The target is the BAG domain of BAG family molecular chaperone regulator 6 from *Arabidopsis thaliana*. Its binding site is a mostly helical surface, where methionine and leucine side chains lie among acidic and basic ones.

Target sequence: EIATVREQMGDVKKRIEALEASTDQHIEEKEIVVNGELVMNLLLKLDAVEGLHPSIREFRKALATELSSIQDKLDSLK

The starting antibody Fv: VH: EVQLVESGAEVKKPGSSVKVSCKASGGSFRHFVISWVRQAPGQGLEWMGRIYVKGGTARYAQKFQGRVTITADESTSTAYMELSSLRSEDTAVYYCARARLHYDNYYPDYWGQGTTVTVSS VL: QSALTQPASVSGSLGQSVTISCTGTSSDVGDDIEASWYQQHPGKAPNLMIYDTNRASGVSNRFSGSKSGNTASLTISGLQAEDEADYYCSSWINISNYVFGGGTKLTVL

Backbone model:
């Protein structure tokens, strides 16, 4: 479960980096929504795990940072 | 700009149920976490529970477990809180709020205007 | 089962500073409290002022948050009449529990 979350976080970070390199505004907005979906899925998985290892809290902190950036962008959309 | 607009005031009899709605505009509703918080007259704020809209997964404060149901409808951008087996001490203003994650904390950042529920004995 | 303790009231004179404390129990908050602070005027919804030690967007720099161990503090400098309100701290205790402190009534003298 933890290894799966680490892998999916790596995938989200790669998507964000590719998005920052893109100049297509329409594609950028779509990828922002997809990344929001992925981060929320990871948070749901983490919230379902009981007896948490301290490293799970570090993963939540990392996800919180990514979600906050995504939510700022999504809040600005019409 | 995110806005949350709640349904109107309710007067209920003991033993009945109430369902308060919370319609969101702005932002991306499916990515919201919606919390419900109530405040009895002259009292402090009391967290009731939250829902991750996308997954439909709700969590409830222990005090309300078994009496509260929180749901969300993405097609209408509306969250709902239903409280059953009402008692006079459930008389309160019920707020919905969007909760944001920072570190380990799901803190409410945008609040609805509140829904007054009066349970007459 | 209040996990966060606030003073019931505090007061300060116009132009002065006040600090409101929010102390968690050791089992619920640990050694590194992460609290949010809300201002509530009568008849109004709460308004987010501070999350952890960060000021929320649009909040005056007269408001600041700090923490030490299991205690978070809200400091309001340059007190103004409109600062008179109820103030709540809040924190996530565990996956199924988010809690508010009992609230602090600020009176501006």
């Amino acid at each position: 479960e933890i290894a799966t979350v680490r892998e999916q976080m790596g995938d989200v970070k790669k998507r964000i980096e590719a998005l920052e390199a893109s100049t297509d505004q329409h594609i950028e907005e779509k990828e922002i929504v997809v990344n929001g979906e992925l981060v929320m899925n990871l948070l749901l998985k983490l919230d379902a795990v009981e007896g948490l290892h301290p490293s799970i809290r570090e993963f939540r902190k990392a996800l919180a940072t990514e979600l906050s950036s995504i939510q700022d962008k999504l809040d600005s959309l019409k | 700009e995110v806005q949350l607009v709640e349904s109107g005031a309710e007067v209920k009899k003991p033993g009945s149920s109430v369902k308060v709605s919370c319609k969101a505009s702005g932002g991306s509703f499916r990515h919201f976490v919606i919390s419900w918080v109530r405040q009895a007259p002259g009292q402090g704020l009391e967290w009731m529970g939250r829902i991750y809209v996308k997954g439909g997964t709700a969590r409830y404060a222990q005090k309300f477990q078994g009496r509260v149901t929180i749901t969300a409808d993405e097609s209408t951008s509306t969250a709902y809180m239903e409280l059953s087996s009402l008692r006079s001490e459930d008389t309160a203003v019920y707020y919905c709020a969007r909760a944001r994650l920072h570190y380990d904390n799901y803190y409410p950042d945008y609040w609805g205007q509140g829904t007054t529920v009066t349970v007459s004995s | 089962q209040s996990a966060l303790t606030q003073p019931a009231s505090v007061s300060g004179s116009l132009g002065q500073s006040v600090t409101i404390s929010c102390t968690g129990t050791s089992s619920d908050v640990g050694d590194d409290i992460e609290a949010s602070w809300y201002q509530q005027h009568p008849g109004k919804a709460p308004n987010l002022m501070i999350y952890d030690t960060n000021r929320a967007s649009g909040v005056s720099n007269r408001f600041s948050g700090s923490k030490s161990g299991n205690t978070a503090s809200l400091t309001i400098s340059g007190l103004q009449a409109e600062d008179e309100a109820d103030y709540y701290c809040s924190s996530w205790i565990n996956i199924s529990n988010y809690v508010f402190g009992g609230g602090t009534k600020l009176t501006v003298l």

H: and L: mark the antibody's heavy and light chains, each numbered sequentially, and unprefixed residues belong to the target. All structures here were computer models, and the binding effects were predicted from them, not measured. Each variant was compared with the parent sequence, the best design up to that point.

## Variant 1: Removing arginines

H:Arg30→Asn/H:Arg98→Asn/H:Tyr106→Glu made a far poorer predicted binder. H:Arg30 in CDR-H1 had formed a salt bridge with Glu37, as had H:Arg98 in CDR-H3 with Asp75, while H:Tyr106 grazed Leu43, Asp47 and Arg60. The variant could not be placed reliably, but making the antibody more negative opposite these acidic residues plausibly hurt.

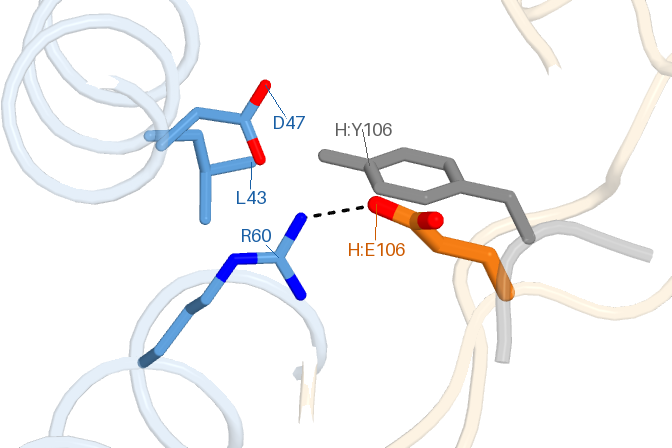
H:Tyr106→Glu near Leu43, Asp47 and Arg60, with the old side chain gray, the new one orange and target residues blue. Here and below, any dashes link polar atoms that lie close in one sampled model; the description keeps to bonds found in a majority of the models.

## Variant 2: A more hydrophobic CDR-H2

With H:Tyr52→Phe/H:Gly55→Phe/H:Thr57→Met, predicted binding was about unchanged, and the parent sequence stayed. H:Phe55 lay against Met40, Asn41 and Leu44, and H:Met57 against Leu44. Without its hydroxyl, however, H:Phe52 could not hydrogen-bond to Asp47. Added packing and lost polar contacts may have cancelled out.

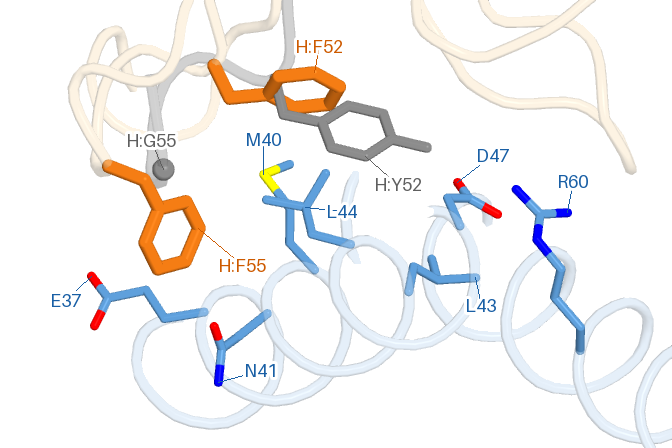
H:Tyr52→Phe/H:Gly55→Phe, with target residues including Met40, Asn41, Leu44 and Asp47.

## Variant 3: Isoleucine and serine

H:Ser28→Ile/H:Lys54→Ser was neither a better nor a poorer predicted binder and was not kept. H:Lys54 in CDR-H2 had paired with Glu37 and hydrogen-bonded to Asn41, whereas the short serine rested on Met40. In CDR-H1, H:Ile28 met Lys78 instead of Leu74. The antibody shifted, and a new salt bridge from H:Arg100 to Asp75 perhaps offset the losses.

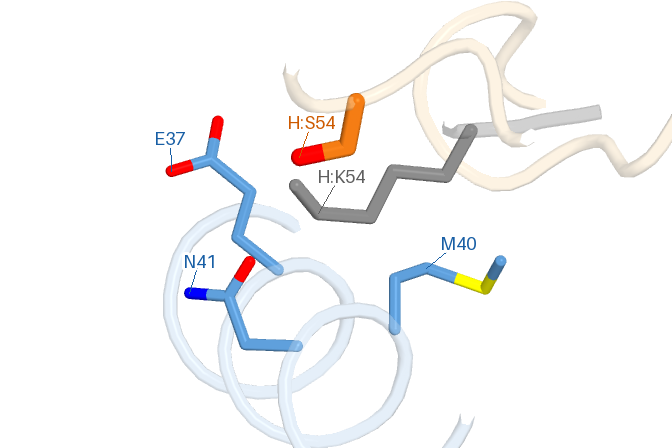
H:Lys54→Ser beside Glu37, Met40 and Asn41.

## Variant 4: A pair of isoleucines

H:Ser28→Ile/H:Thr57→Ile was predicted to stabilize the complex and became the parent sequence. H:Thr57 had only skimmed Leu44, but isoleucine, similarly branched and wholly nonpolar, packed against it. H:Ile28 left Leu74 and scarcely reached Val33. That makes H:Ile57 the likelier contributor, although neither replacement was tested alone, and the antibody also moved, bringing H:Leu101 against Ser68.

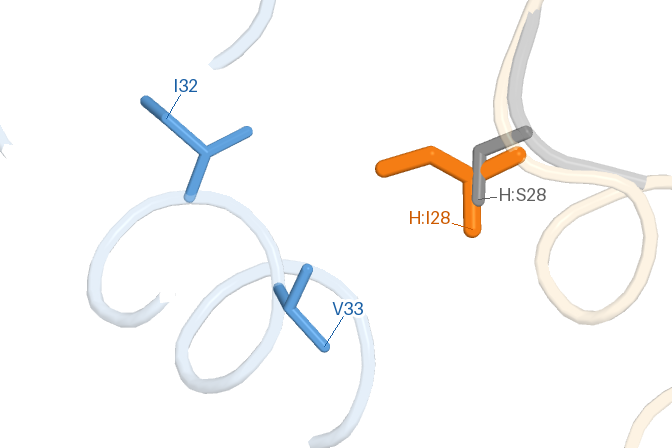
H:Ser28→Ile near Ile32 and Val33, with the old binder overlaid on the new pose.

## Variant 5: Around the rim

Predicted stability hardly moved with H:Phe32→Val/H:His102→Leu/L:Ile93→Tyr, so the parent sequence stood. H:Val32 lost the phenylalanine's faint contact with Met40, and H:Leu102 brushed Ser68 as histidine had. In CDR-L3, L:Tyr93 gained a backbone hydrogen bond to Arg57. The original side chains had engaged the target little or not at all, which may explain the tolerance.

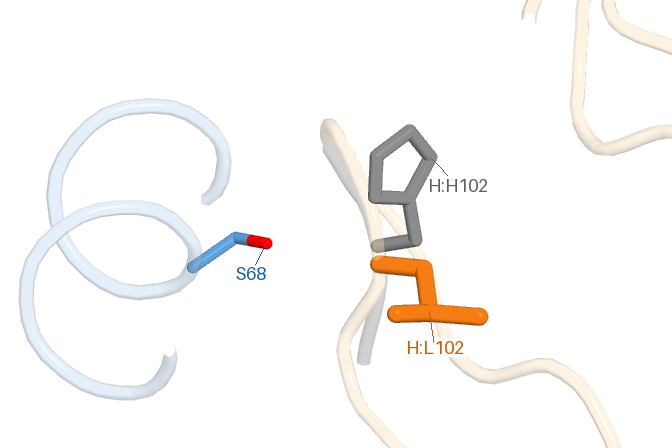
H:His102→Leu next to Ser68.

## Variant 6: Large side chains in the CDR3 loops

H:Arg100→Tyr/H:Tyr103→Arg/L:Ile95→Tyr was predicted to destabilize the complex severely. In the parent sequence, H:Arg100 formed salt bridges with Asp72 and Asp75, H:Tyr103 lay on Thr65, and L:Ile95 touched Asp47. No trustworthy model of the new complex emerged. Losing the positive charge facing Asp72 and Asp75 is one reasonable explanation, though the other replacements may have mattered too.

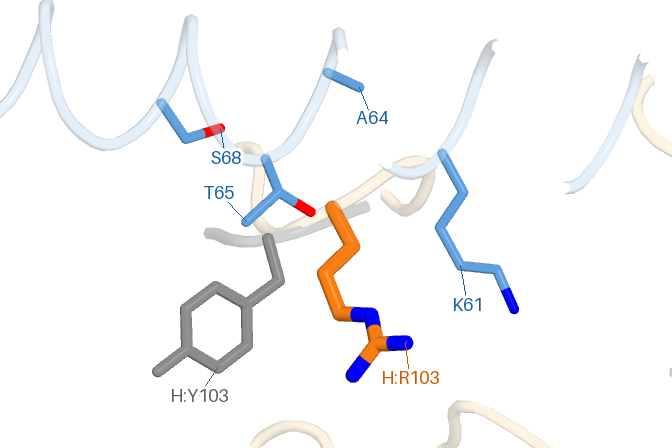
H:Tyr103→Arg with Lys61, Ala64, Thr65 and Ser68.

## Variant 7: Replacing histidines

A poorer predicted binder came from H:His31→Tyr/H:His102→Ser. H:His102 had been peripheral, but H:His31 in CDR-H1 had nestled against Val33, Gly36, Glu37 and Met40, hydrogen-bonding to Glu37. Tyrosine may be too bulky to sit so close to the helix, although the variant's placement was too uncertain to show this.

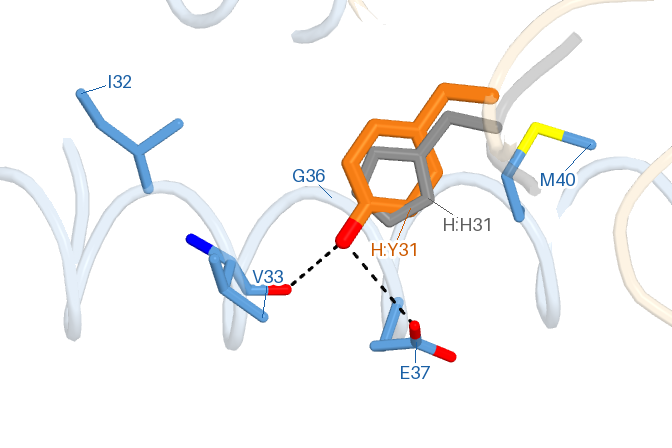
H:His31→Tyr among Val33, Gly36, Glu37 and Met40.

## Variant 8: Tryptophan in CDR-H2

H:Tyr52→Trp/H:His102→Val/L:Asp28→Thr was predicted to destabilize the complex. Of the original residues, only H:Tyr52 had been closely engaged, lying against Leu44 and hydrogen-bonding to Asp47. Tryptophan has a wider ring system and no hydroxyl, so it may have fitted that spot badly. The new contacts could not be modelled with confidence.

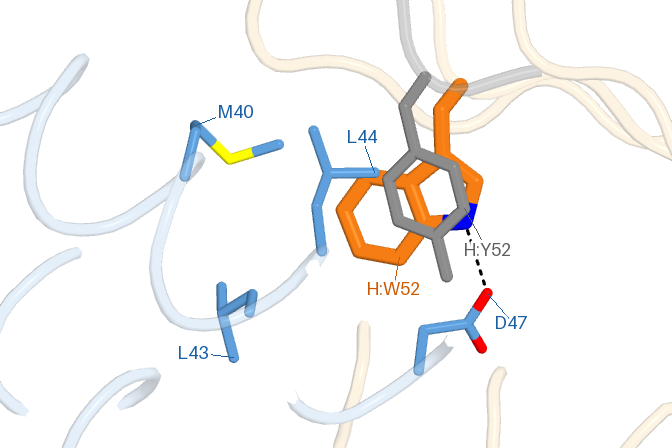
H:Tyr52→Trp facing Met40, Leu43, Leu44 and Asp47.

## Variant 9: One carbon shorter

On its own, H:Ile57→Val left predicted binding essentially level, and isoleucine was retained. Valine still reached Leu44, while a shift of the antibody gave H:Arg59 a salt bridge with Asp47 and drew H:Leu101 off Ser68. Either branched hydrocarbon seemed sufficient to cover this target leucine.

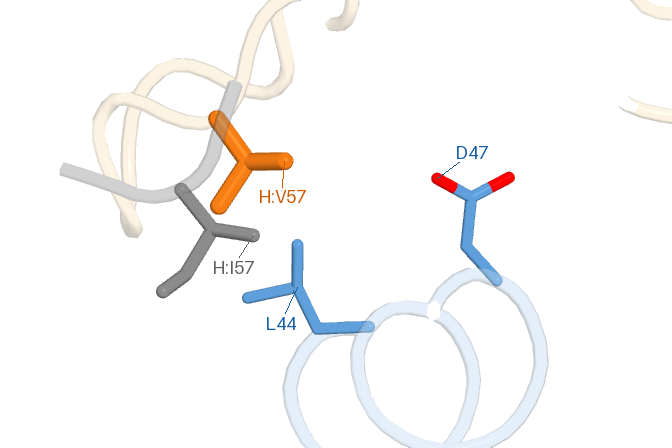
H:Ile57→Val beside Leu44 and Asp47.

## Variant 10: Across the heavy-chain loops

H:Ile28→Val/H:Lys54→Ile/H:Tyr103→Gly was a better predicted binder, and all three replacements were carried forward. H:Val28 settled against Leu74. H:Ile54 gave up lysine's bonds to Glu37 and Asn41 but still covered Glu37 and Met40, suggesting that charge was dispensable there. H:Gly103 lost the tyrosine's contacts with Thr65 and Ser68, though its flexibility may have helped CDR-H3 adjust. As the antibody shifted, H:Arg98 regained its salt bridge with Asp75. The gain could not be assigned to any one replacement.

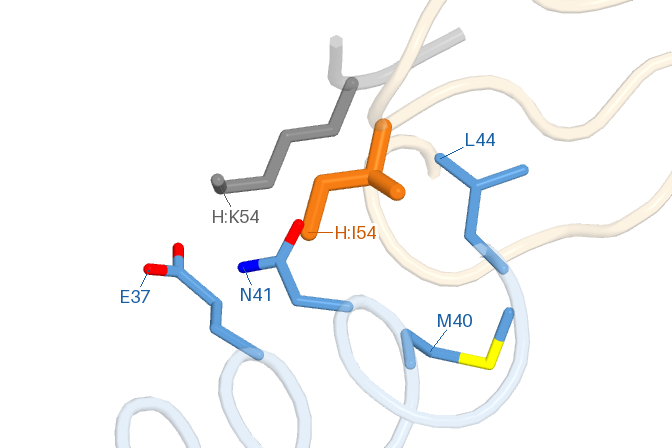
H:Lys54→Ile with Glu37, Met40, Asn41 and Leu44.

## Variant 11: Relocating a positive charge

H:Arg30→Asn/H:Tyr52→Arg/H:Leu101→Tyr yielded a much poorer predicted binder. The antibody sat differently, with H:Arg52 taking over the Glu37 salt bridge from H:Arg30 and abandoning Leu44 and Asp47. In CDR-H3, H:Leu101 had fitted against Leu43, Arg60 and Ala64, but the larger tyrosine lay on Leu67 and Ser68. Together, the replacements seem to have dislodged the anchors of the earlier arrangement.

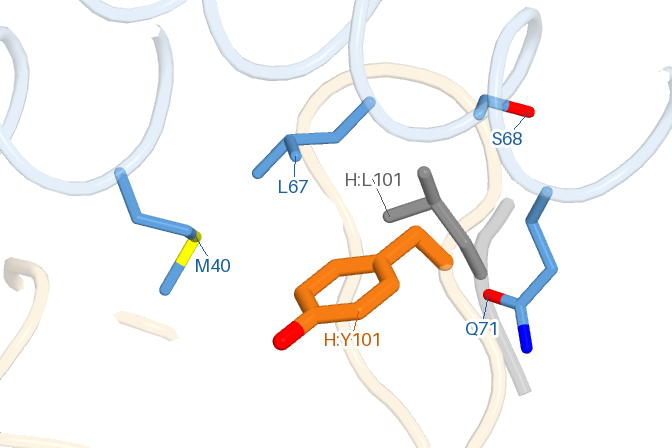
H:Leu101→Tyr near Met40, Leu67, Ser68 and Gln71, with the old binder overlaid on the new pose.

## Variant 12: Leucine in CDR-H1

The single replacement H:His31→Leu was predicted to stabilize the complex slightly and entered the parent sequence. Histidine's hydrogen bonds to the backbone of Val33 and Glu37 disappeared, but leucine stayed against Gly36 and Glu37, and its own backbone bonded to Gln71. Nearby, H:Val33 gained contact with Met40. Glycine leaves a shallow hollow on a helix, which a moderately sized nonpolar side chain may fill well.

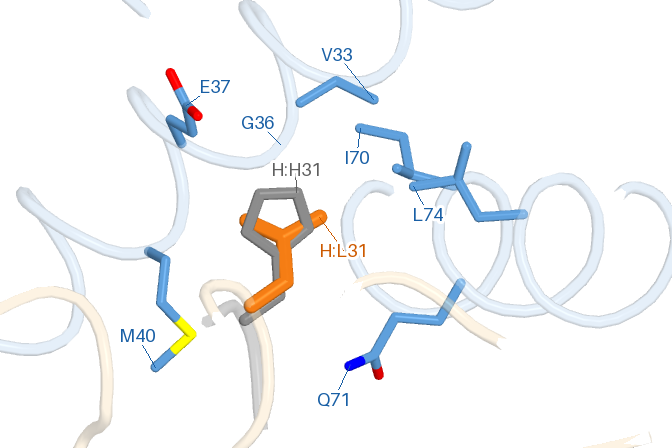
H:His31→Leu with target residues including Val33, Gly36, Glu37 and Gln71.

## Variant 13: Methionine, lysine and tyrosine

The combination H:Tyr52→Met/H:Arg100→Lys/L:Trp92→Tyr was a poorer predicted binder. H:Met52 packed against Met40, Leu44 and Asp47 without tyrosine's hydrogen bond. H:Lys100 kept the Asp72 salt bridge but lost arginine's hydrogen bonds to Ser68. These polar losses may have outweighed the contacts that L:Tyr92 made with the target's Leu52 and Arg60.

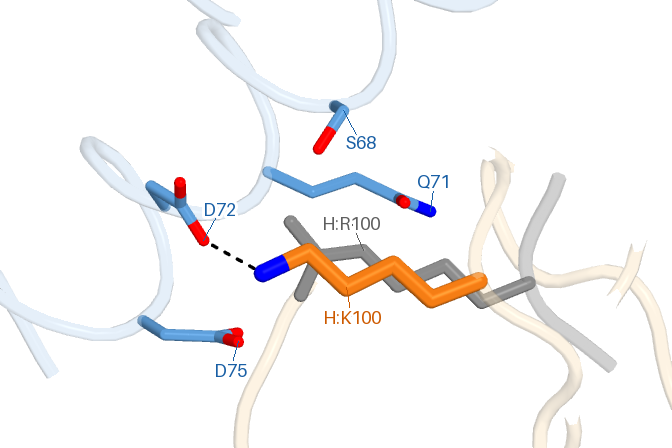
H:Arg100→Lys opposite Ser68, Gln71, Asp72 and Asp75.

## Variant 14: A charge reversal

H:Arg30→Asp/H:Leu31→Met made little difference to predicted stability and was not adopted. H:Asp30 put a negative charge beside Glu37, where there had been a salt bridge. Meanwhile, the longer H:Met31 kept contact with Gly36 and Glu37 and extended to Ile70 and Leu74. Either this packing helped offset the repulsion, or the salt bridge had contributed little.

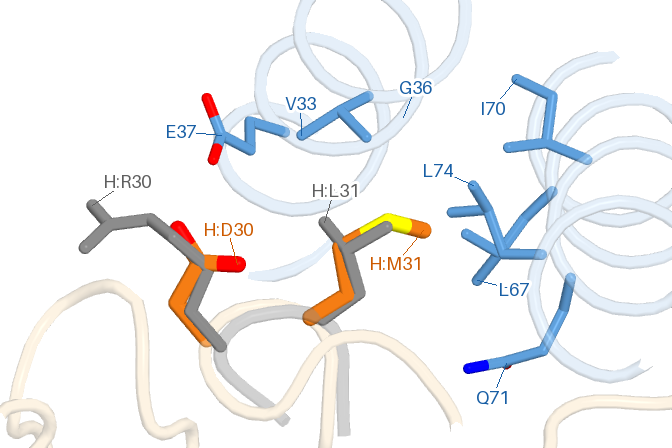
H:Arg30→Asp/H:Leu31→Met with target residues including Gly36, Glu37, Ile70 and Leu74.

## Variant 15: Neutral side chains

H:Arg30→Asn/H:Gly55→Ile/H:Arg100→Met was predicted to destabilize the complex greatly. H:Asn30 hydrogen-bonded to Glu37 in place of the salt bridge, and H:Ile55 leaned on Leu44, but H:Tyr52 let go of Asp47. H:Met100 found no lasting partner where arginine had held Ser68 and Asp72. That loss is a plausible cause, although it was not isolated.

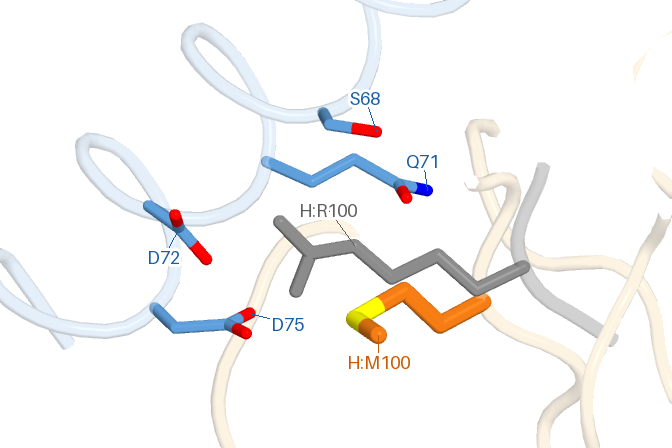
H:Arg100→Met with Ser68, Gln71, Asp72 and Asp75.

## What this target wants

The best design was variant 12, which differed from the start by H:Ser28→Val/H:His31→Leu/H:Lys54→Ile/H:Thr57→Ile/H:Tyr103→Gly. It was a far better predicted binder than the starting antibody, and its interface was modelled with moderate confidence.

Its sequence: VH: EVQLVESGAEVKKPGSSVKVSCKASGGVFRLFVISWVRQAPGQGLEWMGRIYVIGGIARYAQKFQGRVTITADESTSTAYMELSSLRSEDTAVYYCARARLHGDNYYPDYWGQGTTVTVSS VL: QSALTQPASVSGSLGQSVTISCTGTSSDVGDDIEASWYQQHPGKAPNLMIYDTNRASGVSNRFSGSKSGNTASLTISGLQAEDEADYYCSSWINISNYVFGGGTKLTVL

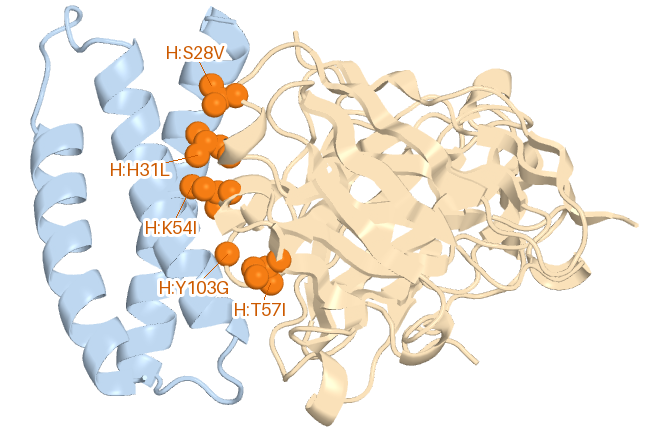
The whole final complex, with the target pale blue, the binder pale orange and side chains that differ from the start as orange spheres.

The predictions favored modest aliphatic side chains over the target's nonpolar surface: H:Val28 at Val33 and Leu74, H:Leu31 at Gly36, H:Ile54 at Met40, and H:Ile57 or valine at Leu44. H:Leu101 extended this packing to Leu43 and Ala64, and L:Ile95 covered Asp47, Val49 and Glu50. Only the slight gain from H:Leu31 was shown in isolation.

They also favored keeping polar partners for the target's aspartates: H:Tyr52 and H:Tyr106 for Asp47, H:Arg100 for Asp72, and H:Arg98 for Asp75. H:Asp104 complemented the basic Arg57 and Lys61. The case for H:Arg30 at Glu37 was less clear, since every variant with asparagine there fared badly, yet the one with aspartate held level.

The cautions all came from combined replacements. On that evidence, the predictions argued against replacing H:Arg100, even with lysine, against tyrosine in place of H:Leu31 or H:Leu101, and against moving further from H:Tyr52 than phenylalanine.